Side-chain swaps in a minibinder for a DUF5959 family protein

Target, a DUF5959 family protein from Actinomadura: MTNPAFPDLIDLADDLGDSVVLRISHAEDGCLVGEIEVRSPFVGGRLLEVIHPDCLDDWEVVLDDLARGDNTAWREGRDRNEIWIEEDEGGPLRVTVVDAAGSLASAELLIEVADDWLDDHYDRLDAVRDAWSGLVVSG

Starting binder: MKLEIVLLIIIEIKLGDRRKKIILRFRDKEAFEEAKERYEKEAEESGLDIKISAETQYVYSDD

A model of the two together, with the target as the first chain:
């Protein structure tokens, strides 16, 4: 018998081996626990993540901003790790991961995402919400 | 207004006719120096076409 697993909430990757991935390992105490991994052919790192319920709503706002072509940031100024995403029309995404809960160091990558990346991430958000809804009781 | 110092390691990698640029930012000088030394050594040992440079960035914050 296999326990259900959460899909990755964030999977920004290109064909050059650059990626920013937010993996979810489990739900605990009303939060999701996981990690943010930054990877490239030469550089890599991982940050422990705790995702509170409002963070998914904030992430949806980030996706909405990106659909409009606006630069945006996830969890800016919340003393939690941040992901900044900047988009030039027709260019790659400039993704910056900030260790805001710790060292304040950051890594910035340019990721040439697939054309359907935004739809993919809305699908991921829906799947994470569906998986989590069975564990989060309103009320 | 407060002036803060951010130390950058800029890593440029050529992969065939494609290029990658990675920027690492540090607020702690010791962490910056240790990372810079490590990446410079690893780049020389890697056999990859890698250029590593460093910059200082000055950032204003409201405090």
């Amino acid at each position: 018998m296999t326990n259900p697993a959460f899909p990755d909430l964030i999977d920004l990757a290109d064909d050059l081996g650059d990626s920013v991935v937010l993996r979810i390992s489990h739900a605990e105490d009303g939060c999701l626990v996981g990690e943010i991994e930054v990877r490239s052919p030469f550089v890599g790192g991982r940050l422990l993540e705790v995702i509170h319920p409002d963070c998914l709503d904030d992430w949806e706002v980030v996706l909405d901003d990106l659909a409009r072509g606006d630069n945006t940031a996830w969890r800016e100024g919340r003393d939690r790790n941040e992901i900044w995403i900047e988009e030039d029309e027709g260019g790659p995404l400039r993704v910056t991961v900030v260790d805001a809960a710790g060292s304040l160091a950051s890594a910035e990558l340019l990721i040439e995402v697939a054309d359907d990346w935004l739809d993919d991430h809305y699908d991921r958000l829906d799947a994470v919400r569906d998986a989590w809804s069975g564990l989060v009781v309103s009320g | 207004m407060k002036l803060e110092i951010v130390l950058l390691i800029i890593i440029e990698i050529k992969l065939g006719d494609r290029r990658k640029k990675i920027i690492l930012r540090f607020r702690d000088k010791e962490a910056f120096e240790e990372a810079k030394e490590r990446y410079e050594k690893e780049a020389e040992e890697s056999g990859l076409d890698i250029k590593i440079s460093a910059e200082t960035q000055y950032v204003y914050s409201d405090d």

All structures here are predicted, and every binding outcome is computed from them rather than measured.

1. Q: What does I13L/I50F do to the starting binder?
A: The modelled interaction gets weaker. In the binder's first strand, L13 loses the faint touch I13 has with target F42, while F50, in the third strand, still rests against that ring. A larger aromatic neighbor evidently adds no new partner, though either swap could be responsible. The starting design remains the parent sequence.

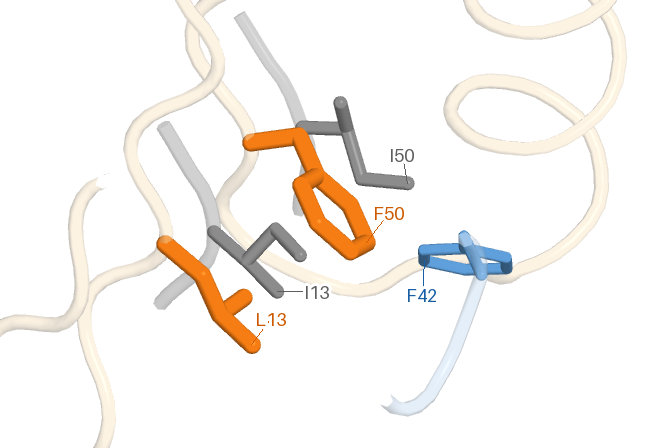
I50F and I13L beside target F42, with old side chains gray, new ones orange and target residues blue. Here and below, any dashes link polar atoms that lie close in one sampled model; only those that persist from model to model count as bonds in the text.

2. Q: How does I13V/I50K fare at the same positions?
A: This pair is predicted to be deleterious. V13 has no steady contact, and K50 lies against target F42, possibly a poor setting for a charge. A new contact between binder L15 and target L16 does not rescue the candidate.

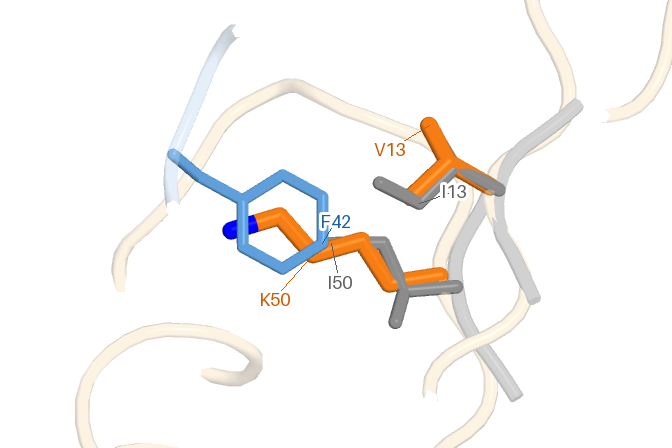
I50K and I13V with target F42.

3. Q: What follows from K20Q/R25P, in the second strand?
A: Predicted binding is reduced, and the candidate cannot be placed reliably on the target. In the parent sequence, K20 forms salt bridges with target D14 and D18, while R25 pairs with the backbone of target S106 and bridges to E108. Glutamine lacks the charge, and proline also lacks a backbone NH, so it may disrupt strand pairing.

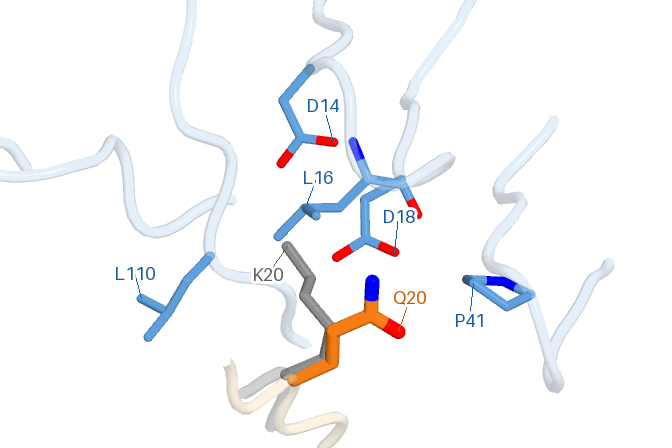
K20Q, laid onto the earlier pose, with target D14, L16, D18, P41 and L110.

4. Q: What is the effect of I13V/I22V/S61V?
A: Predicted binding is improved, and this becomes the parent sequence. V22 trades isoleucine's packing against target V43 for light touches on S40, V43, E108 and L109. V13 still grazes target F42, and V61 stays off the interface. Binder I11 now reaches target V43, and binder L15 meets P41, so the smaller side chains may let the sheet settle closer.

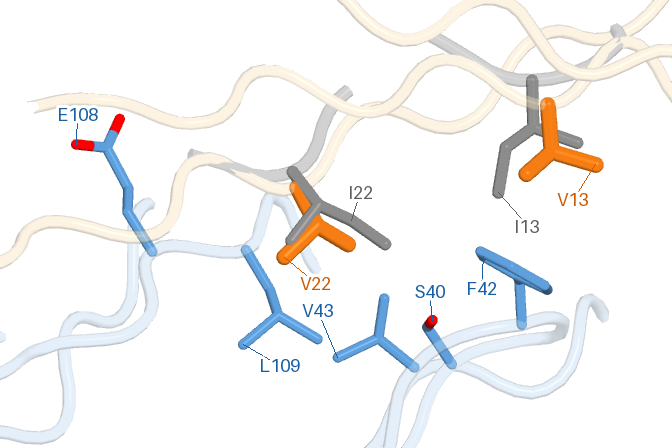
I22V and I13V with target S40, F42, V43, E108 and L109.

5. Q: Where does V13S/L15M/R18K/A43S lead?
A: To a weaker modelled interaction. Binder S13 and, in the helix, S43 both lose touch with target F42, suggesting that polar serines suit that ring poorly. M15 keeps the contact with target P41, and K18 shifts the salt bridge from target D15 to E112.

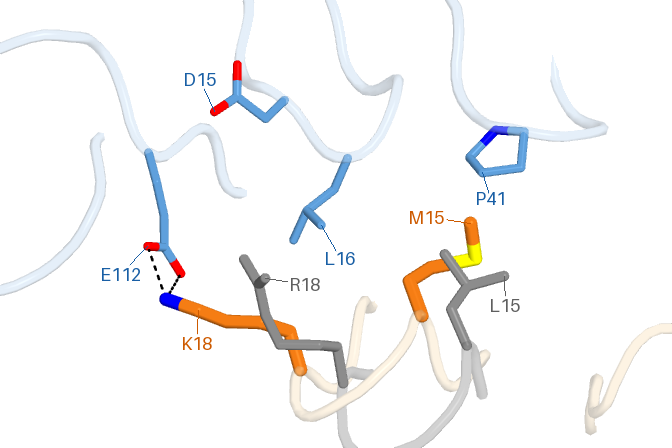
R18K and L15M with target D15, L16, P41 and E112.

6. Q: How does F26Y/E40Q/L48R/I50V compare?
A: It is predicted to be neutral and is not carried forward. In a binder loop, R48 hydrogen-bonds to the backbone of target P41, which leucine only brushes. Y26 sits more firmly against target A105, V50 keeps target F42, and Q40 has no steady partner. Any gains may be offset within the group.

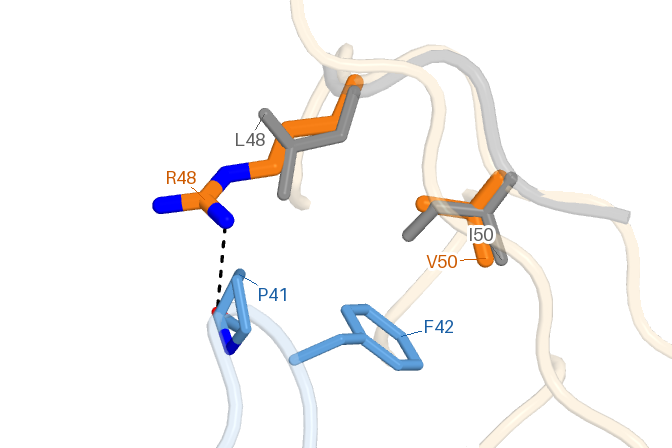
L48R and I50V with target P41 and F42.

7. Q: What about K21R/F26Y/I50V?
A: Predicted binding is reduced. Like lysine, R21 only skims target E108, L109 and L110. Y26 again leans on target A105 and V50 on F42, so the contacts do not explain the decline.

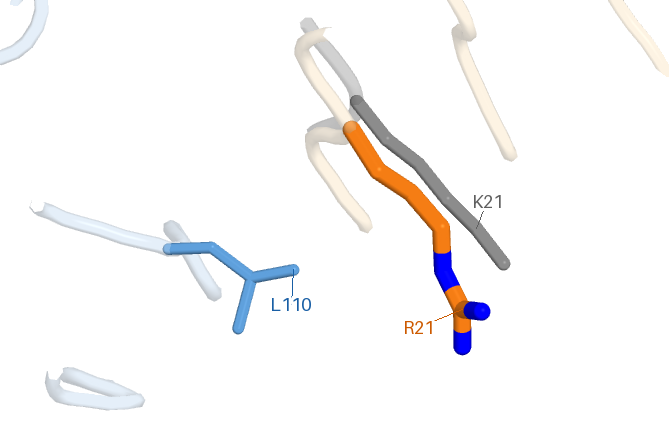
K21R with target L110.

8. Q: What happens with L48F/I50V?
A: The modelled interaction gets weaker. F48 joins V50 against target F42, and binder V13 gains contact there too, but the binder's helix residues E42 and A43 lose theirs. The added ring may crowd the helix away.

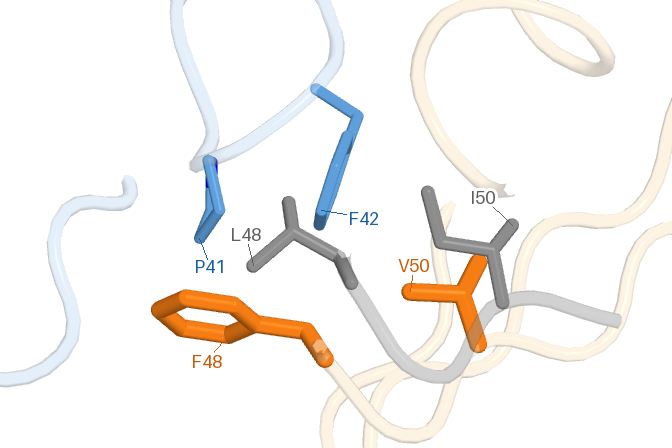
L48F and I50V with target P41 and F42.

9. Q: How does L15Y/R27S/L48Q/I52V turn out?
A: It is predicted to be strongly deleterious. Q48 and V52 give up light contacts with target P41 and F42, respectively. Y15 stays against target P41, and S27 gains a hydrogen bond to the backbone of target S103. These modest changes do not account for so large a drop.

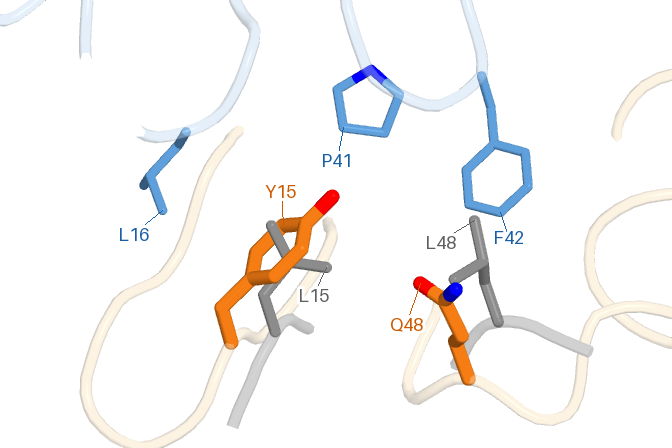
L15Y and L48Q with target L16, P41 and F42.

10. Q: What comes of K21R/A31L/E44K/L48R?
A: The modelled interaction gets stronger, making this the parent sequence. R48 again donates a hydrogen bond to the backbone of target P41, and binder K20 now lies against that proline. R21 keeps its glancing contacts, L31 grazes target S103, and K44 has no steady partner. The hydrogen bond is a plausible contributor, but no swap is isolated.

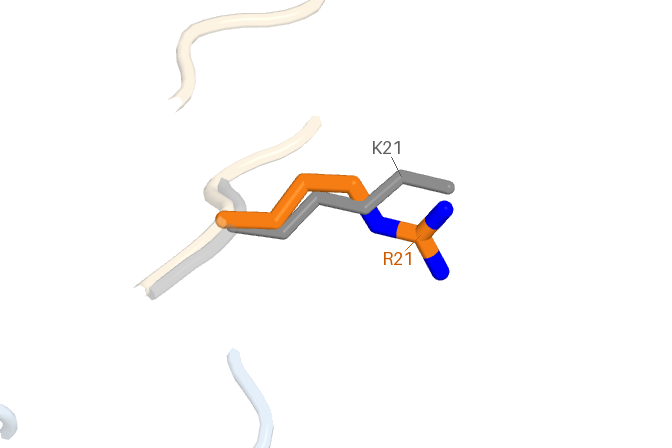
K21R, with no target residue close enough to be drawn.

11. Q: What does L7Y/R27Q do?
A: Predicted binding is unchanged, so the parent sequence stays. Binder position 7 is off the interface with either residue. Q27, in a loop, fits more closely against target L104 than arginine does, without apparent benefit.

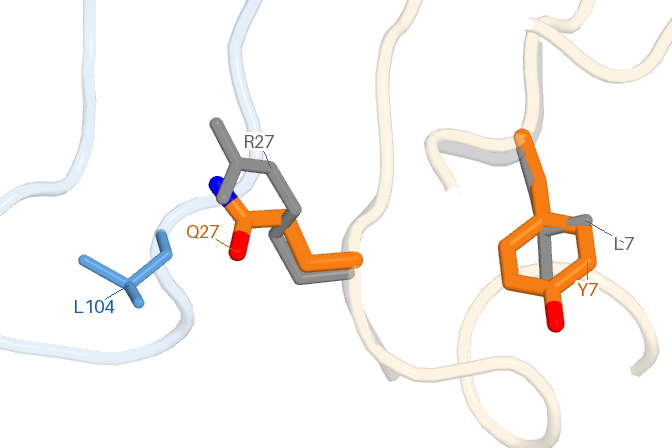
R27Q and L7Y with target L104.

12. Q: And R27E/R48L?
A: These swaps are predicted to be deleterious. Leucine's side chain cannot hydrogen-bond to target P41, and binder K20 loses its contact there as well. E27 rests on target L104. The result fits a useful role for R48, although the charge reversal at 27 could also matter.

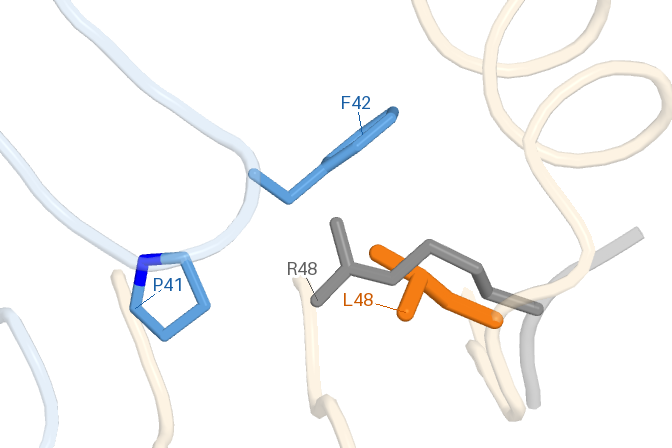
R48L with target P41 and F42.

13. Q: How does the binder respond to I23H/E42F?
A: Predicted binding is sharply reduced. H23 retains both backbone pairing and side-chain contact with target E108, and the binder's new F42 meets the target's F42, as the glutamate does. The contacts leave the drop unexplained, though histidine favors strands less than isoleucine.

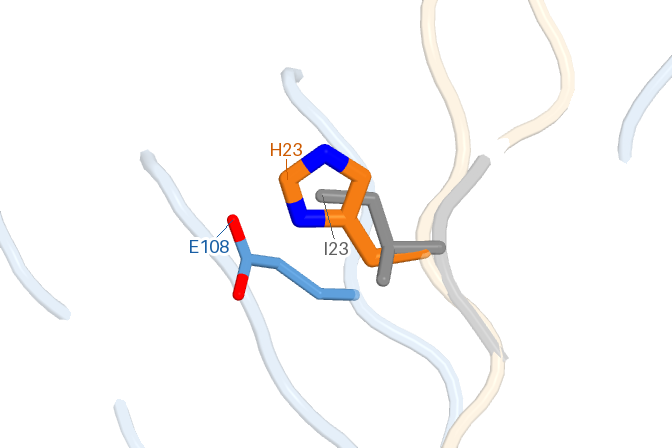
I23H with target E108.

14. Q: What results from R18E/G47P/R48K/Q57E?
A: The candidate is predicted to be neutral and is set aside. E18 keeps the contact with target L16, and K48 preserves the hydrogen bond to target P41, suggesting lysine can stand in for arginine. P47 and E57 make no steady target contact.

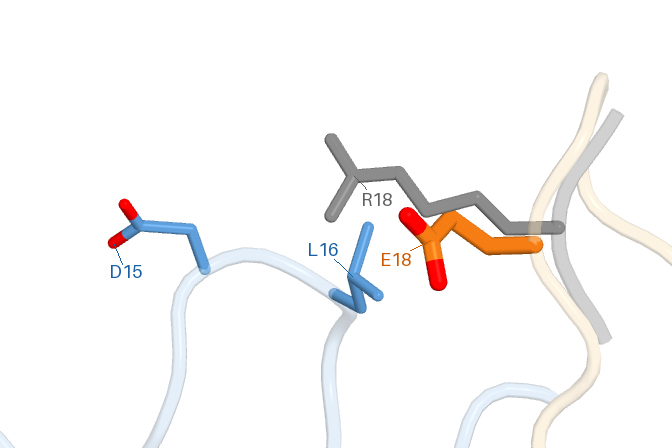
R18E with target D15 and L16.

15. Q: What is the outcome of R18E/F26L/R27K/L31E?
A: The modelled interaction gets weaker. E18 still meets target L16, L26 loosens the contact with A105, and K27 and E31 only graze L104 and S103. Since R18E also appears in the neutral candidate 14, the cause is unclear.

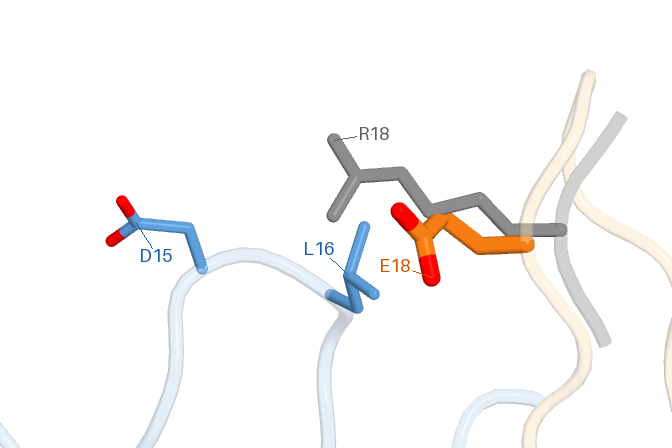
R18E with target D15 and L16.

16. Q: What does I23L/L24K bring?
A: Predicted binding falls steeply, and no reliable bound arrangement emerges. In the parent sequence, I23 pairs with target E108 and L24 covers target A107. Lysine may put a charge in a nonpolar spot, while leucine lacks isoleucine's strand-favoring branching near the backbone.

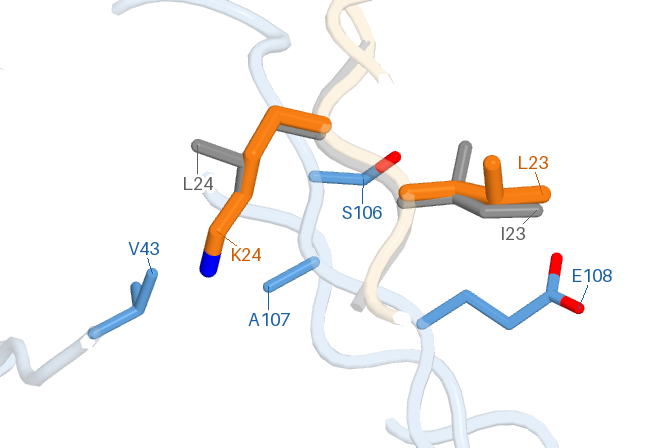
L24K and I23L, laid onto the earlier pose, with target V43, S106, A107 and E108.

17. Q: How does K20S/F26L perform?
A: It is predicted to be beneficial and becomes the parent sequence. S20 gives up lysine's salt bridges with target D14 and D18 and its contacts with L16 and L110, but hydrogen-bonds to D18 and stays against P41. L26 only brushes target A105. Meanwhile, binder L15 gains target L16, R18 bridges to D15, and V22 settles against V43. The short serine may make room for these neighbors.

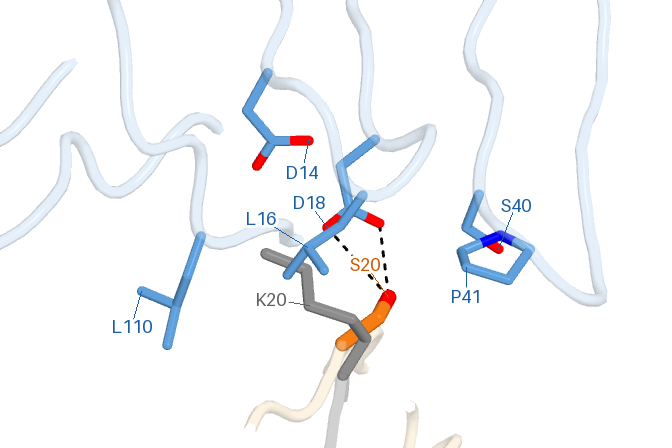
K20S with target D14, L16, D18, S40, P41 and L110.

18. Q: What changes with R18N/I23K?
A: Predicted binding is reduced. N18 keeps target L16 but loses the salt bridges to D15 and E112. K23 maintains backbone pairing and forms a salt bridge with target E108, while binder R25 loses its own, so the two bases may simply compete.

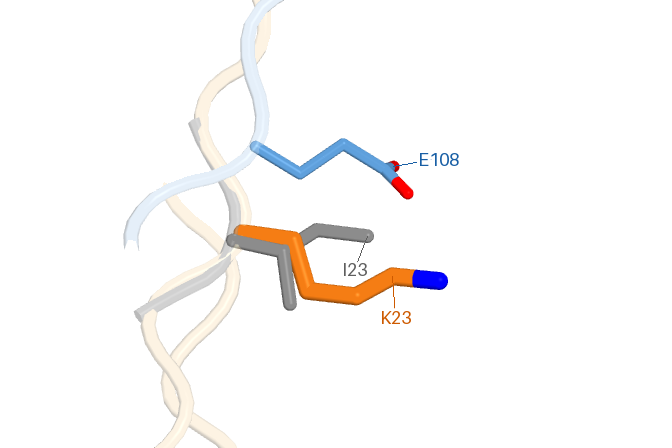
I23K with target E108.

The best design overall is candidate 17, carrying I13V/K20S/K21R/I22V/F26L/A31L/E44K/L48R/S61V. Its modelled interface is confident, and its predicted binding is far better than the starting binder's.

Final binder: MKLEIVLLIIIEVKLGDRRSRVILRLRDKELFEEAKERYEKEAKESGRDIKISAETQYVYVDD

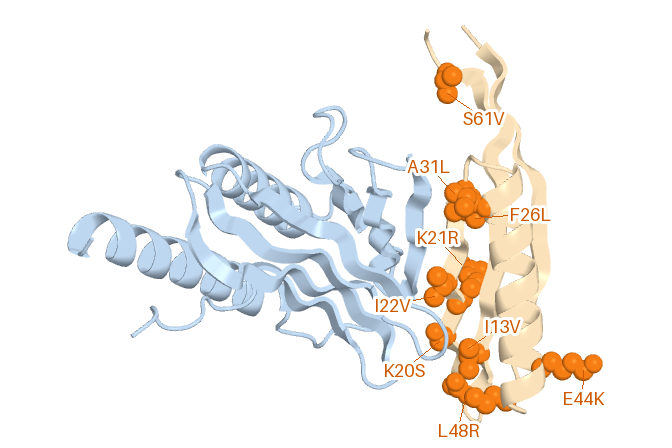
The whole final complex, target pale blue and binder pale orange, with side chains that differ from the start as orange spheres.

The predictions favor a binder whose second strand pairs with target S106 and E108, through R25 and I23, with nonpolar V22 and L24 covering target V43, L109 and A107. They also favor a largely nonpolar cradle for the target's P41, F42 and V43 loop, built from binder I11, V13, L15, Y39, A43 and I50, with E42 alongside.

At the edges, the favored design has arginine or lysine at binder 48 to reach the backbone of target P41, and a small hydrogen-bonding serine at 20 for target D18. Binder R25 complements target E108, and R18 complements D15 and E112, though a positive charge at 18 is not always needed.

Because every candidate combines swaps, the warnings are tentative. The predictions disfavor proline at binder 25, lysine at 24 or 50, replacing I23, serines at 13 and 43, and extra aromatic rings at 42, 48 or 50 around target F42.